Fitting an antibody to an aromatic patch on a clostridial amidase

How does an antibody grip a surface where tryptophan and tyrosine rings lie among asparagine, threonine and exposed backbone? The rings offer broad faces to cover, but a polar group buried along with them needs a partner to replace its water. This is the problem posed by our target, an N-acetylmuramoyl-L-alanine amidase family protein from Clostridium butyricum.

Target sequence: MKTGWHKDSDGKWYSLSQNGAMRTGWFRDNNEKWYLLNNSGAMVTGWIQNGNKWYYLNYDGSMAVDTTVNGYYVNKSGEWE

Starting antibody Fv: VH: EVQLQESGPGLVKPSETLSLTCTVSGFSLTSYSVSWVRQPPGKGLEWLGVMYSDGNTLYNSVFKSRLTISKDNSKNQVSLKLSSVTAADTAVYYCARLGRDTGVMDYWGQGTLVTVSS VL: DIVLTQSPDSLAVSLGERATINCRASESVTKSGRNYLHWFQQKPGQPPKLLIYRGSTRASGIPDRFSGSGSRTDFTLTISSLQAEDVAVYYCHQRTPGSLTFGGGTKVEIK

Co-folded model of the target and the binder:
Amino acid sequence: MKTGWHKDSDGKWYSLSQNGAMRTGWFRDNNEKWYLLNNSGAMVTGWIQNGNKWYYLNYDGSMAVDTTVNGYYVNKSGEWE
Amino acid sequence: EVQLQESGPGLVKPSETLSLTCTVSGFSLTSYSVSWVRQPPGKGLEWLGVMYSDGNTLYNSVFKSRLTISKDNSKNQVSLKLSSVTAADTAVYYCARLGRDTGVMDYWGQGTLVTVSS
Amino acid sequence: DIVLTQSPDSLAVSLGERATINCRASESVTKSGRNYLHWFQQKPGQPPKLLIYRGSTRASGIPDRFSGSGSRTDFTLTISSLQAEDVAVYYCHQRTPGSLTFGGGTKVEIK
Repeated sequence: MKTGWHKDSDGKWYSLSQNGAMRTGWFRDNNEKWYLLNNSGAMVTGWIQNGNKWYYLNYDGSMAVDTTVNGYYVNKSGEWE
Repeated sequence: EVQLQESGPGLVKPSETLSLTCTVSGFSLTSYSVSWVRQPPGKGLEWLGVMYSDGNTLYNSVFKSRLTISKDNSKNQVSLKLSSVTAADTAVYYCARLGRDTGVMDYWGQGTLVTVSS
Repeated sequence: DIVLTQSPDSLAVSLGERATINCRASESVTKSGRNYLHWFQQKPGQPPKLLIYRGSTRASGIPDRFSGSGSRTDFTLTISSLQAEDVAVYYCHQRTPGSLTFGGGTKVEIK
């Protein structure tokens, strides 16, 4: 039974729970960082809109917080302000 | 001194792939993002896409299906490929550096004209 | 995408007189007091040059006769005393996370 992060043959990253279930949606890993998996389970990177808010997922998939990304400030909740 | 220089073929046949390279100096592609912008002769500026310093890309939705931006950090090169070109893709193509704190295109290359013609 | 509409399309101003260029965005380009609206100058045969960023901050080396103002959807570039070297096309540009666009340009000429 596979668990944790896996890079599939399609070149995309997926995260599996301890029960082997594929994660979708927002997920906070053991490293205390947030990640986003799309409806197919693939890890999202780059700017993403969720509701009326914008977030930046770094290339490693982790959500940027309390920092500036190319001139855009994201707060402690990761929201563009 | 910060410099960007576009290079590539000046003439591309319809239906083929336009391929350009932006060679940078005076800064690292691991620290700064680079954007591509084009300008058809006598017309305004059109943003194409950006290669972020971390490797993420963002494309203008109009061009997304035909556009690929990539980079080689060790060669100081950012590449642009635009597939299935038509005469409408005739333009001067610029690359420009994004300021790290500002996010604004603060240094531009001189541009290179690409003509799409039979 | 956020549409930027510049007005006028062209403008003829006497030397030493004030030139005013407007840029209207289809959606707010202001977030938490930060303006994501910028101005570029493009002289004939040259690449664009950054003029004003974040609505009102002059880029390095830009004379103080250039100023920017506005917020949300309505922005203005002002040249307080037009010089011969200011003959150019001026573009507004917005860069928000989901959209990067240019206005159509405003050509400024000597009257």

The structures and changes in binding described here all come from computer prediction, with nothing measured at the bench. Numbering runs sequentially along each chain, and antibody residues are marked heavy or light. Each step mutates the incumbent, the best design so far.

1. Heavy N56, in CDR-H2, hydrogen-bonds to target T45, Y56 and the L57 backbone, and rests against Y59. What does heavy N56->K do? Predicted affinity falls. Lysine holds only target T45. Elsewhere, heavy S33 loses target N70 and heavy Y52 loses target W47, though light R34 gains a salt bridge to target E81. The short amide, both donor and acceptor, probably suits this polar cluster better than a long cation.

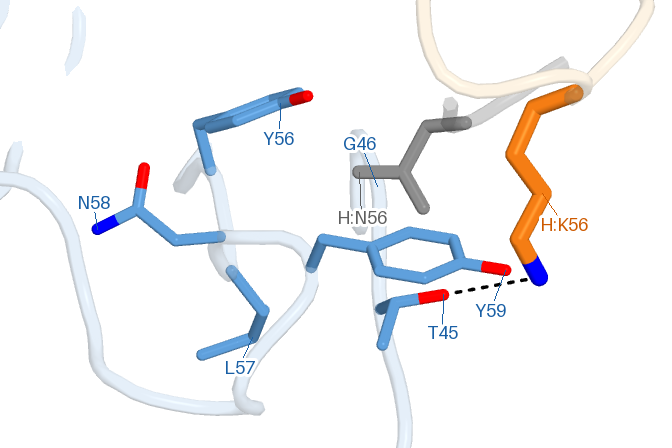
Heavy N56->K, with the old side chain gray, the new one orange, and target residues including T45, Y56, L57 and Y59 blue. Only one of the repeated predictions is pictured each time, with dashes for its possible hydrogen bonds; a bond that most other predictions lack is treated as absent in the text.

2. Light P97, in CDR-L3, nestles among target W47, W54, Y72 and W80. What if light P97->Y brings in another aromatic ring? Predicted affinity falls sharply. No reliable binding arrangement emerges, so there are no new contacts to read. A plausible inference is that the hollow fits compact proline and cannot house tyrosine.

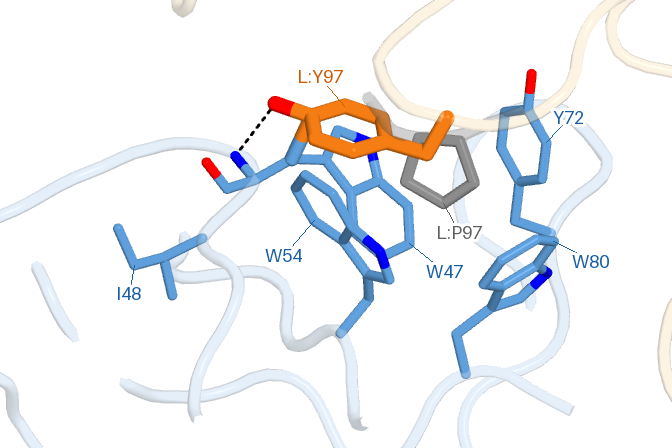
Light P97->Y with target W47, W54, Y72 and W80.

3. Heavy Y52, in CDR-H2, lies against target W47 and N70. How does heavy Y52->N fare? Predicted affinity holds about level, and the incumbent stays. Asparagine hydrogen-bonds to target Y56 and N70, while light R95 loses a bond to target Y72. The new polar contacts may roughly repay what is given up.

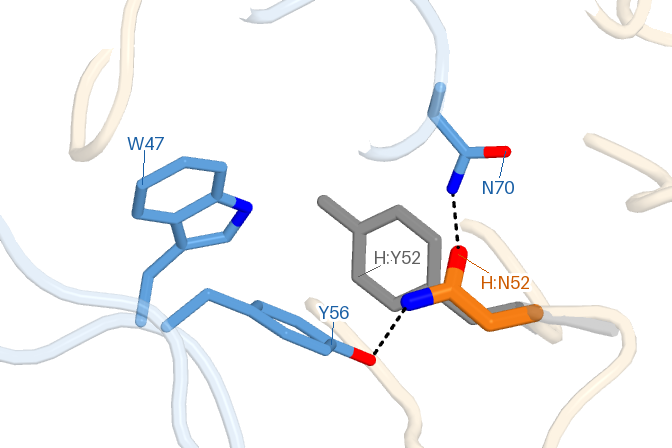
Heavy Y52->N with target W47, Y56 and N70.

4. Light R95, in CDR-L3, hydrogen-bonds to the target N70 backbone and holds target Y72 through packing and both side-chain and backbone bonds. What follows from light R95->H? Predicted affinity rises, making this the incumbent. Histidine keeps the hold on target Y72 but drops N70, and light T96 loses its backbone bond to target Y72. These contacts do not explain the gain, though a less flexible side chain may cost less to fix in place.

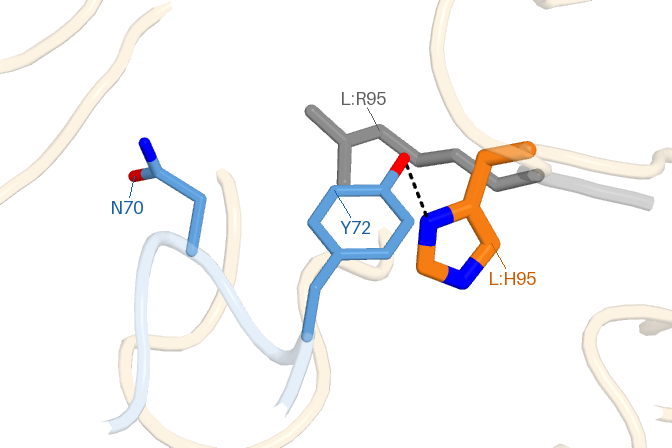
Light R95->H beside target N70 and Y72.

5. Heavy N56 still bonds to target T45, Y56 and L57, and light P97 occupies the aromatic hollow. What happens with heavy N56->Y and light P97->R together? There is a steep fall in predicted affinity, and the antibody cannot be placed with confidence. Either larger side chain could crowd its site, and their effects cannot be separated.

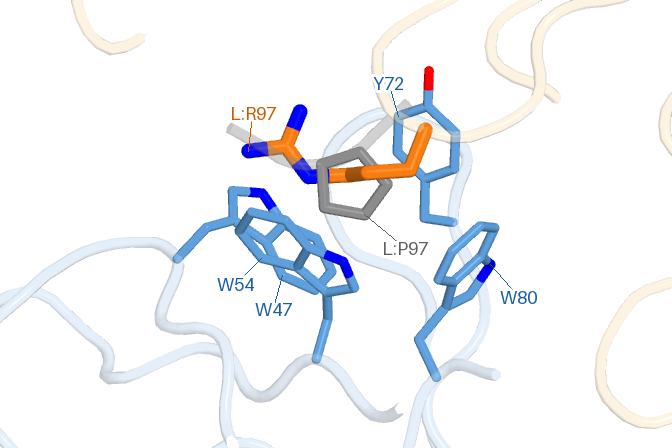
Light P97->R with target W47, W54, Y72 and W80.

6. Heavy G55, in CDR-H2, only grazes target Y59, while light T96, in CDR-L3, leans on target W80. What about heavy G55->M with light T96->N? Predicted affinity rises, and both mutations are carried forward. Methionine now lies against target Y59, and asparagine retains the W80 contact. Covering that tyrosine with a pliable nonpolar chain may help, but neither mutation is tested alone.

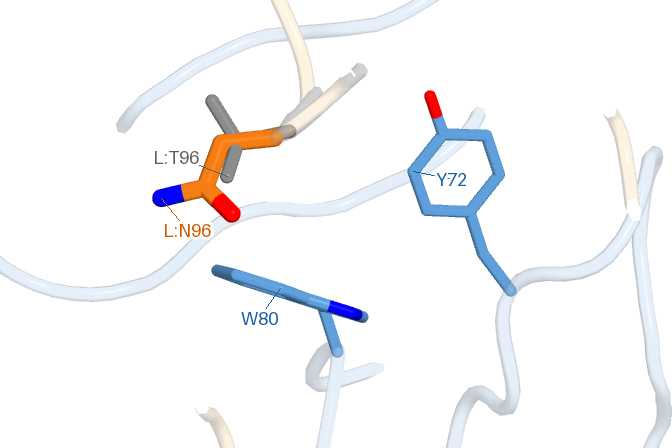
Light T96->N near target Y72 and W80.

7. Heavy D54 hydrogen-bonds to target Y56 and, like heavy M55, presses on target Y59. How does CDR-H2 take heavy D54->L with heavy M55->L? Predicted affinity falls a long way. Heavy L55 still covers target Y59, but heavy L54 scarcely reaches either tyrosine. Leucine cannot accept a hydroxyl's hydrogen bond, so losing aspartate is the likelier cause, although both changes may contribute.

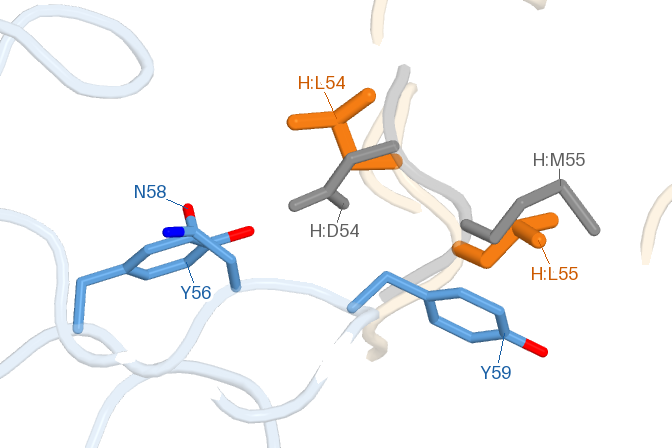
Heavy D54->L and M55->L with target Y56, N58 and Y59.

8. Heavy Y52 contacts target W47 and N70, and light S32, in CDR-L1, touches target E81. Where do heavy Y52->R and light S32->A lead? They bring a large fall in predicted affinity. Arginine only brushes target W47, Y56 and N70, while alanine keeps E81. Added hydrogen bonds from light Y36 to target E81 and light N96 to target Y72 do not compensate. A poorly seated arginine may be responsible, though it is not isolated.

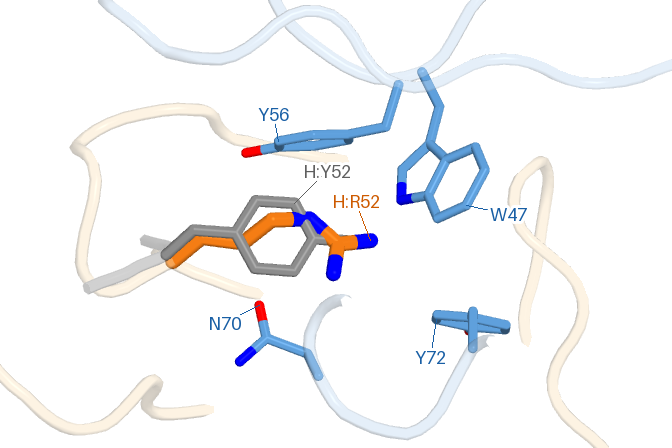
Heavy Y52->R with target W47, Y56, N70 and Y72.

9. With heavy Y52 against target W47 and N70, and light H95 bonded to target Y72, what comes of heavy Y52->S plus light H95->I? Predicted affinity falls. Serine makes only glancing contact. Isoleucine keeps the packing and backbone bond to target Y72 but cannot supply the side-chain bond. Either loss could matter, and a new backbone bond between heavy R100 and target G71 is apparently too little in return.

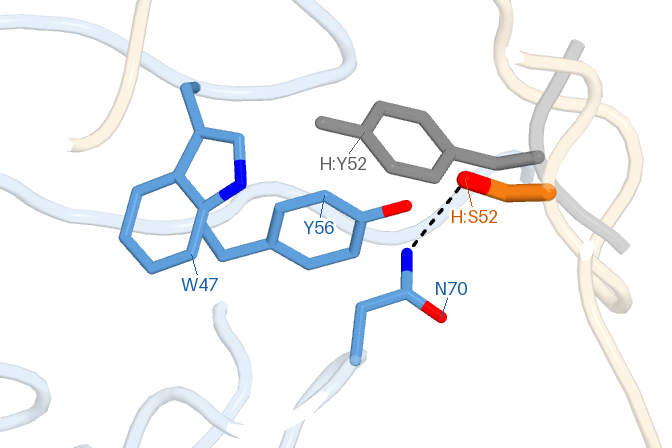
Heavy Y52->S near target W47, Y56 and N70.

10. What if heavy Y52->H alters the ring beside target W47 and N70, while heavy N56->G replaces the amide bonded to target T45, Y56 and L57? Predicted affinity falls heavily. Histidine hydrogen-bonds to target N70 but leaves W47, glycine merely skims target Y59, and light H95 loses a bond to target Y72. Removing the heavy N56 network is a likely contributor, given step 1, though histidine may share the cost.

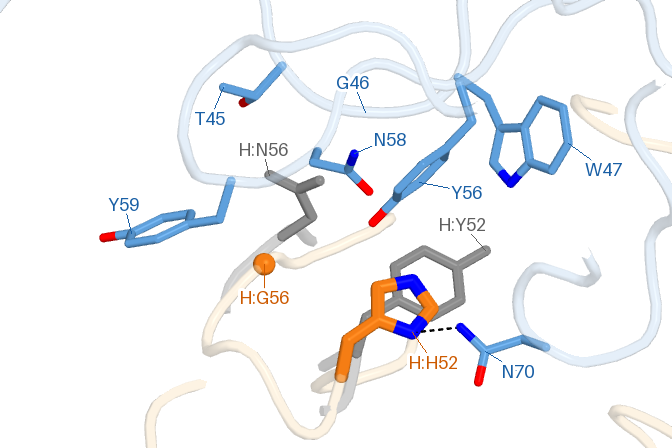
Heavy Y52->H and N56->G with target T45, W47, Y56, Y59 and N70.

11. Heavy S33, in CDR-H1, hydrogen-bonds to target N70, and light K31, in CDR-L1, lies along target W80 and E81. What do heavy S33->Q and light K31->A produce? Predicted affinity falls sharply. Yet both new residues keep those partners, and contacts are added elsewhere, including heavy Y52 against target Y56. The contacts leave this result unexplained.

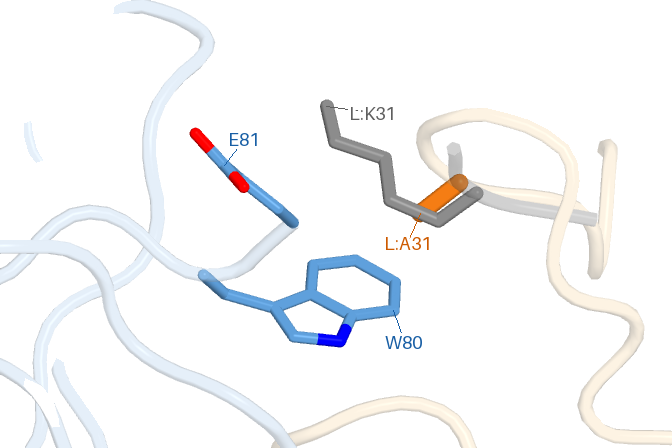
Light K31->A beside target W80 and E81.

12. Heavy R100, in CDR-H3, is just within reach of target N70 and G71. Does heavy R100->K matter? Predicted affinity is essentially unchanged, so arginine stays. Lysine is equally peripheral and keeps the positive charge, which probably makes the two interchangeable here.

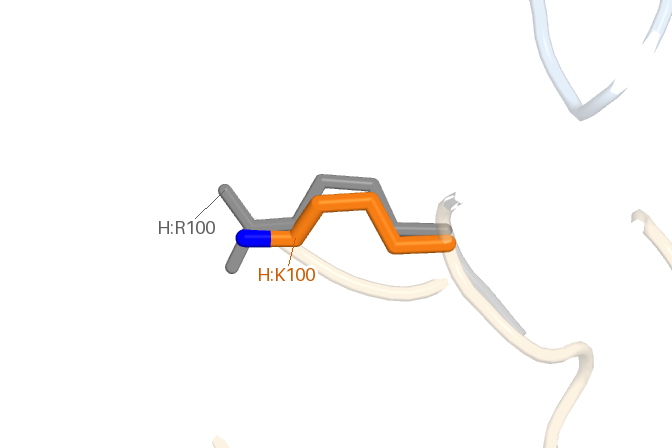
Heavy R100->K, with no target residue close enough to be drawn.

13. Light G33, in CDR-L1, has no lasting contact with the target. What does light G33->S change? Predicted affinity stays about where it was, and the mutation is not kept. Serine finds no steady partner either, presumably leaving its hydroxyl to water.

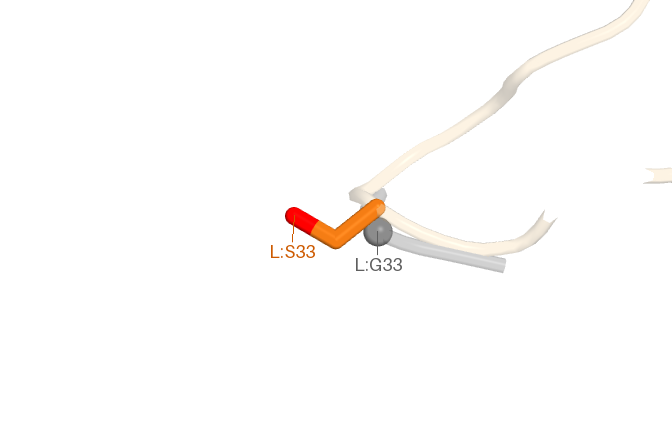
Light G33->S, with no target residue near enough to show.

14. Heavy S53, in CDR-H2, lightly brushes target N70. How does heavy S53->N compare? There is no appreciable shift in predicted affinity, and the incumbent stands. Asparagine makes the same marginal contact, so its amide seems to add nothing useful.

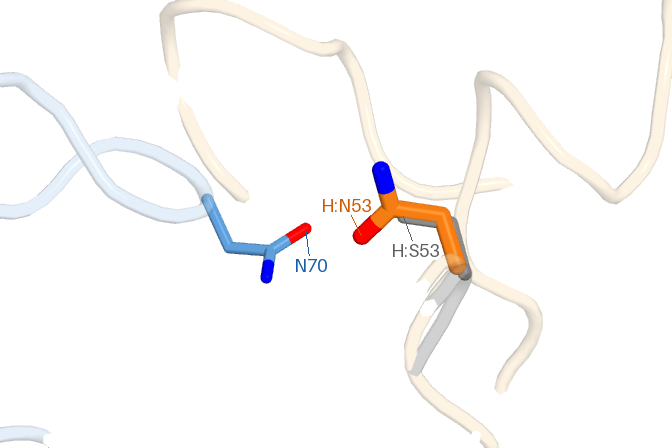
Heavy S53->N near target N70.

15. Heavy D54 bonds to target Y56 and shares target Y59 with heavy M55. What results from heavy D54->F with heavy M55->L? Predicted affinity falls steeply, with no dependable model of the complex. As in step 7, a nonpolar residue replaces a hydrogen-bond acceptor, which suggests a need for aspartate. Both steps also carry heavy M55->L, however, so that remains an inference.

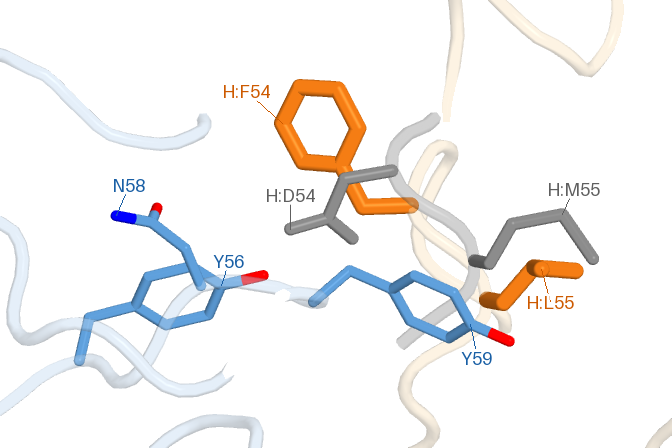
Heavy D54->F and M55->L with target Y56, N58 and Y59.

16. Light Y36, in CDR-L1, touches target Y72 and W80 and hydrogen-bonds to the latter, while light P97 sits among those rings and target W47 and W54. What of light Y36->F with light P97->V? The fall in predicted affinity is large. Both keep their packing partners, but the bond to target W80 disappears, as does one from light R34 to the target E81 backbone, even as heavy Y52 gains contacts. The missing hydroxyl, the loss of proline's rigidity, or both could be responsible.

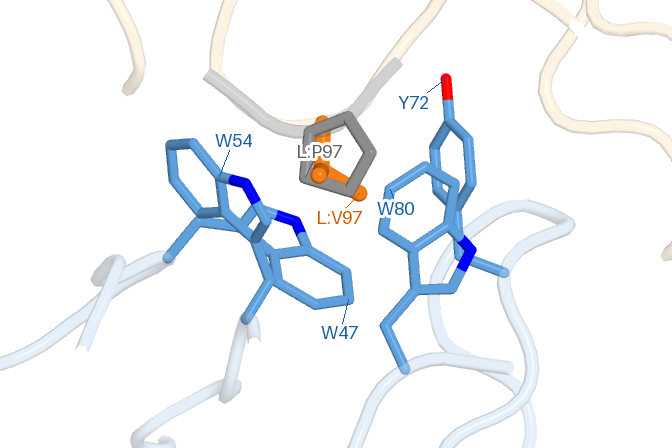
Light P97->V among target W47, W54, Y72 and W80.

17. Heavy S53 grazes target N70, and heavy T102, in CDR-H3, grazes target N70 and G71. What happens with heavy S53->L and heavy T102->R? Predicted affinity falls greatly. Leucine remains marginal, and arginine has no stable partner. Heavy D54 gains a bond to the target Y59 backbone, while light R34 loses its bond to target E81. Such modest shifts do not account for so large an effect.

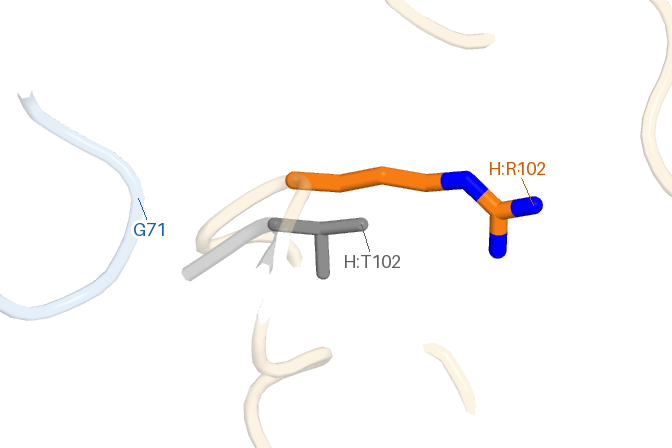
Heavy T102->R near target G71.

18. Heavy S53 hardly meets target N70, and light G98, in CDR-L3, hardly meets target W54. What do heavy S53->Y and light G98->K bring? Predicted affinity rises, and both join the incumbent. Tyrosine rests on target V69, while lysine lies along target W47 and W54 and hydrogen-bonds to the W47 backbone. Heavy Y52 also gains a bond to target W47 and packing against Y56 and V69. Both mutations plausibly extend the interface, but their shares are unknown.

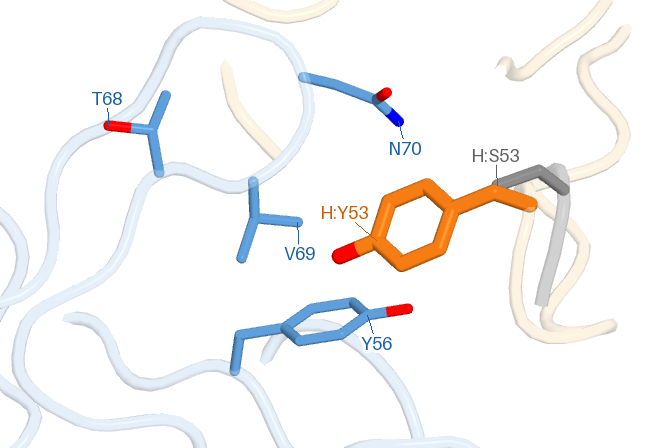
Heavy S53->Y with target Y56, T68, V69 and N70.

The best design overall carries heavy S53->Y and G55->M with light R95->H, T96->N and G98->K. Its predicted affinity is far above that of the start, and its interface is modelled with confidence.

Final sequence: VH: EVQLQESGPGLVKPSETLSLTCTVSGFSLTSYSVSWVRQPPGKGLEWLGVMYYDMNTLYNSVFKSRLTISKDNSKNQVSLKLSSVTAADTAVYYCARLGRDTGVMDYWGQGTLVTVSS VL: DIVLTQSPDSLAVSLGERATINCRASESVTKSGRNYLHWFQQKPGQPPKLLIYRGSTRASGIPDRFSGSGSRTDFTLTISSLQAEDVAVYYCHQHNPKSLTFGGGTKVEIK

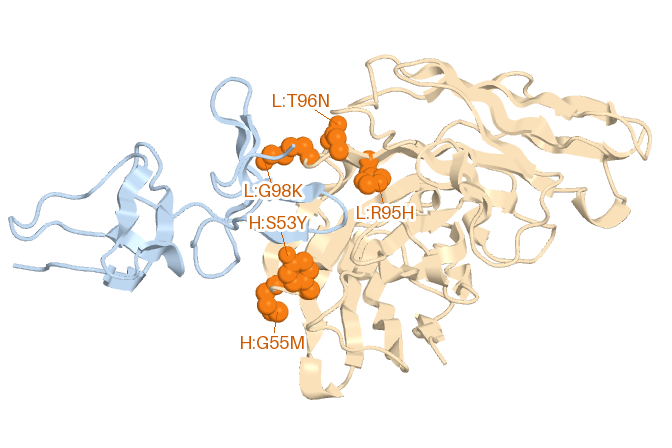
The whole final complex, with the target pale blue, the antibody pale orange, and side chains that differ from the start as orange spheres.

So what does this target want? On the light chain, the predictions favor compact, rigid P97 in the hollow formed by target W47, W54, Y72 and W80. Around it they favor residues that both pack and hydrogen-bond: light Y36 at target W80, light H95 at target Y72, and light K98 at target W47. On the heavy chain, they favor short polar groups, with heavy N56 bridging target T45, Y56 and L57, heavy D54 bonding to target Y56, and heavy S33 meeting target N70. Heavy position 52 appears to need real engagement, through tyrosine's packing or asparagine's hydrogen bonds. At the rim, heavy M55 and Y53 cover target Y59 and V69, although each, like light K98, arrives with another mutation.

The predictions disfavor bulk at light 97 and lysine at heavy 56. Less certainly, because the evidence comes from pairs, they also disfavor nonpolar residues at heavy 54, arginine at heavy 52 or 102, and removal of the light Y36 hydroxyl. The favored pattern keeps the proline and the short polar contacts while adding packing around their edges.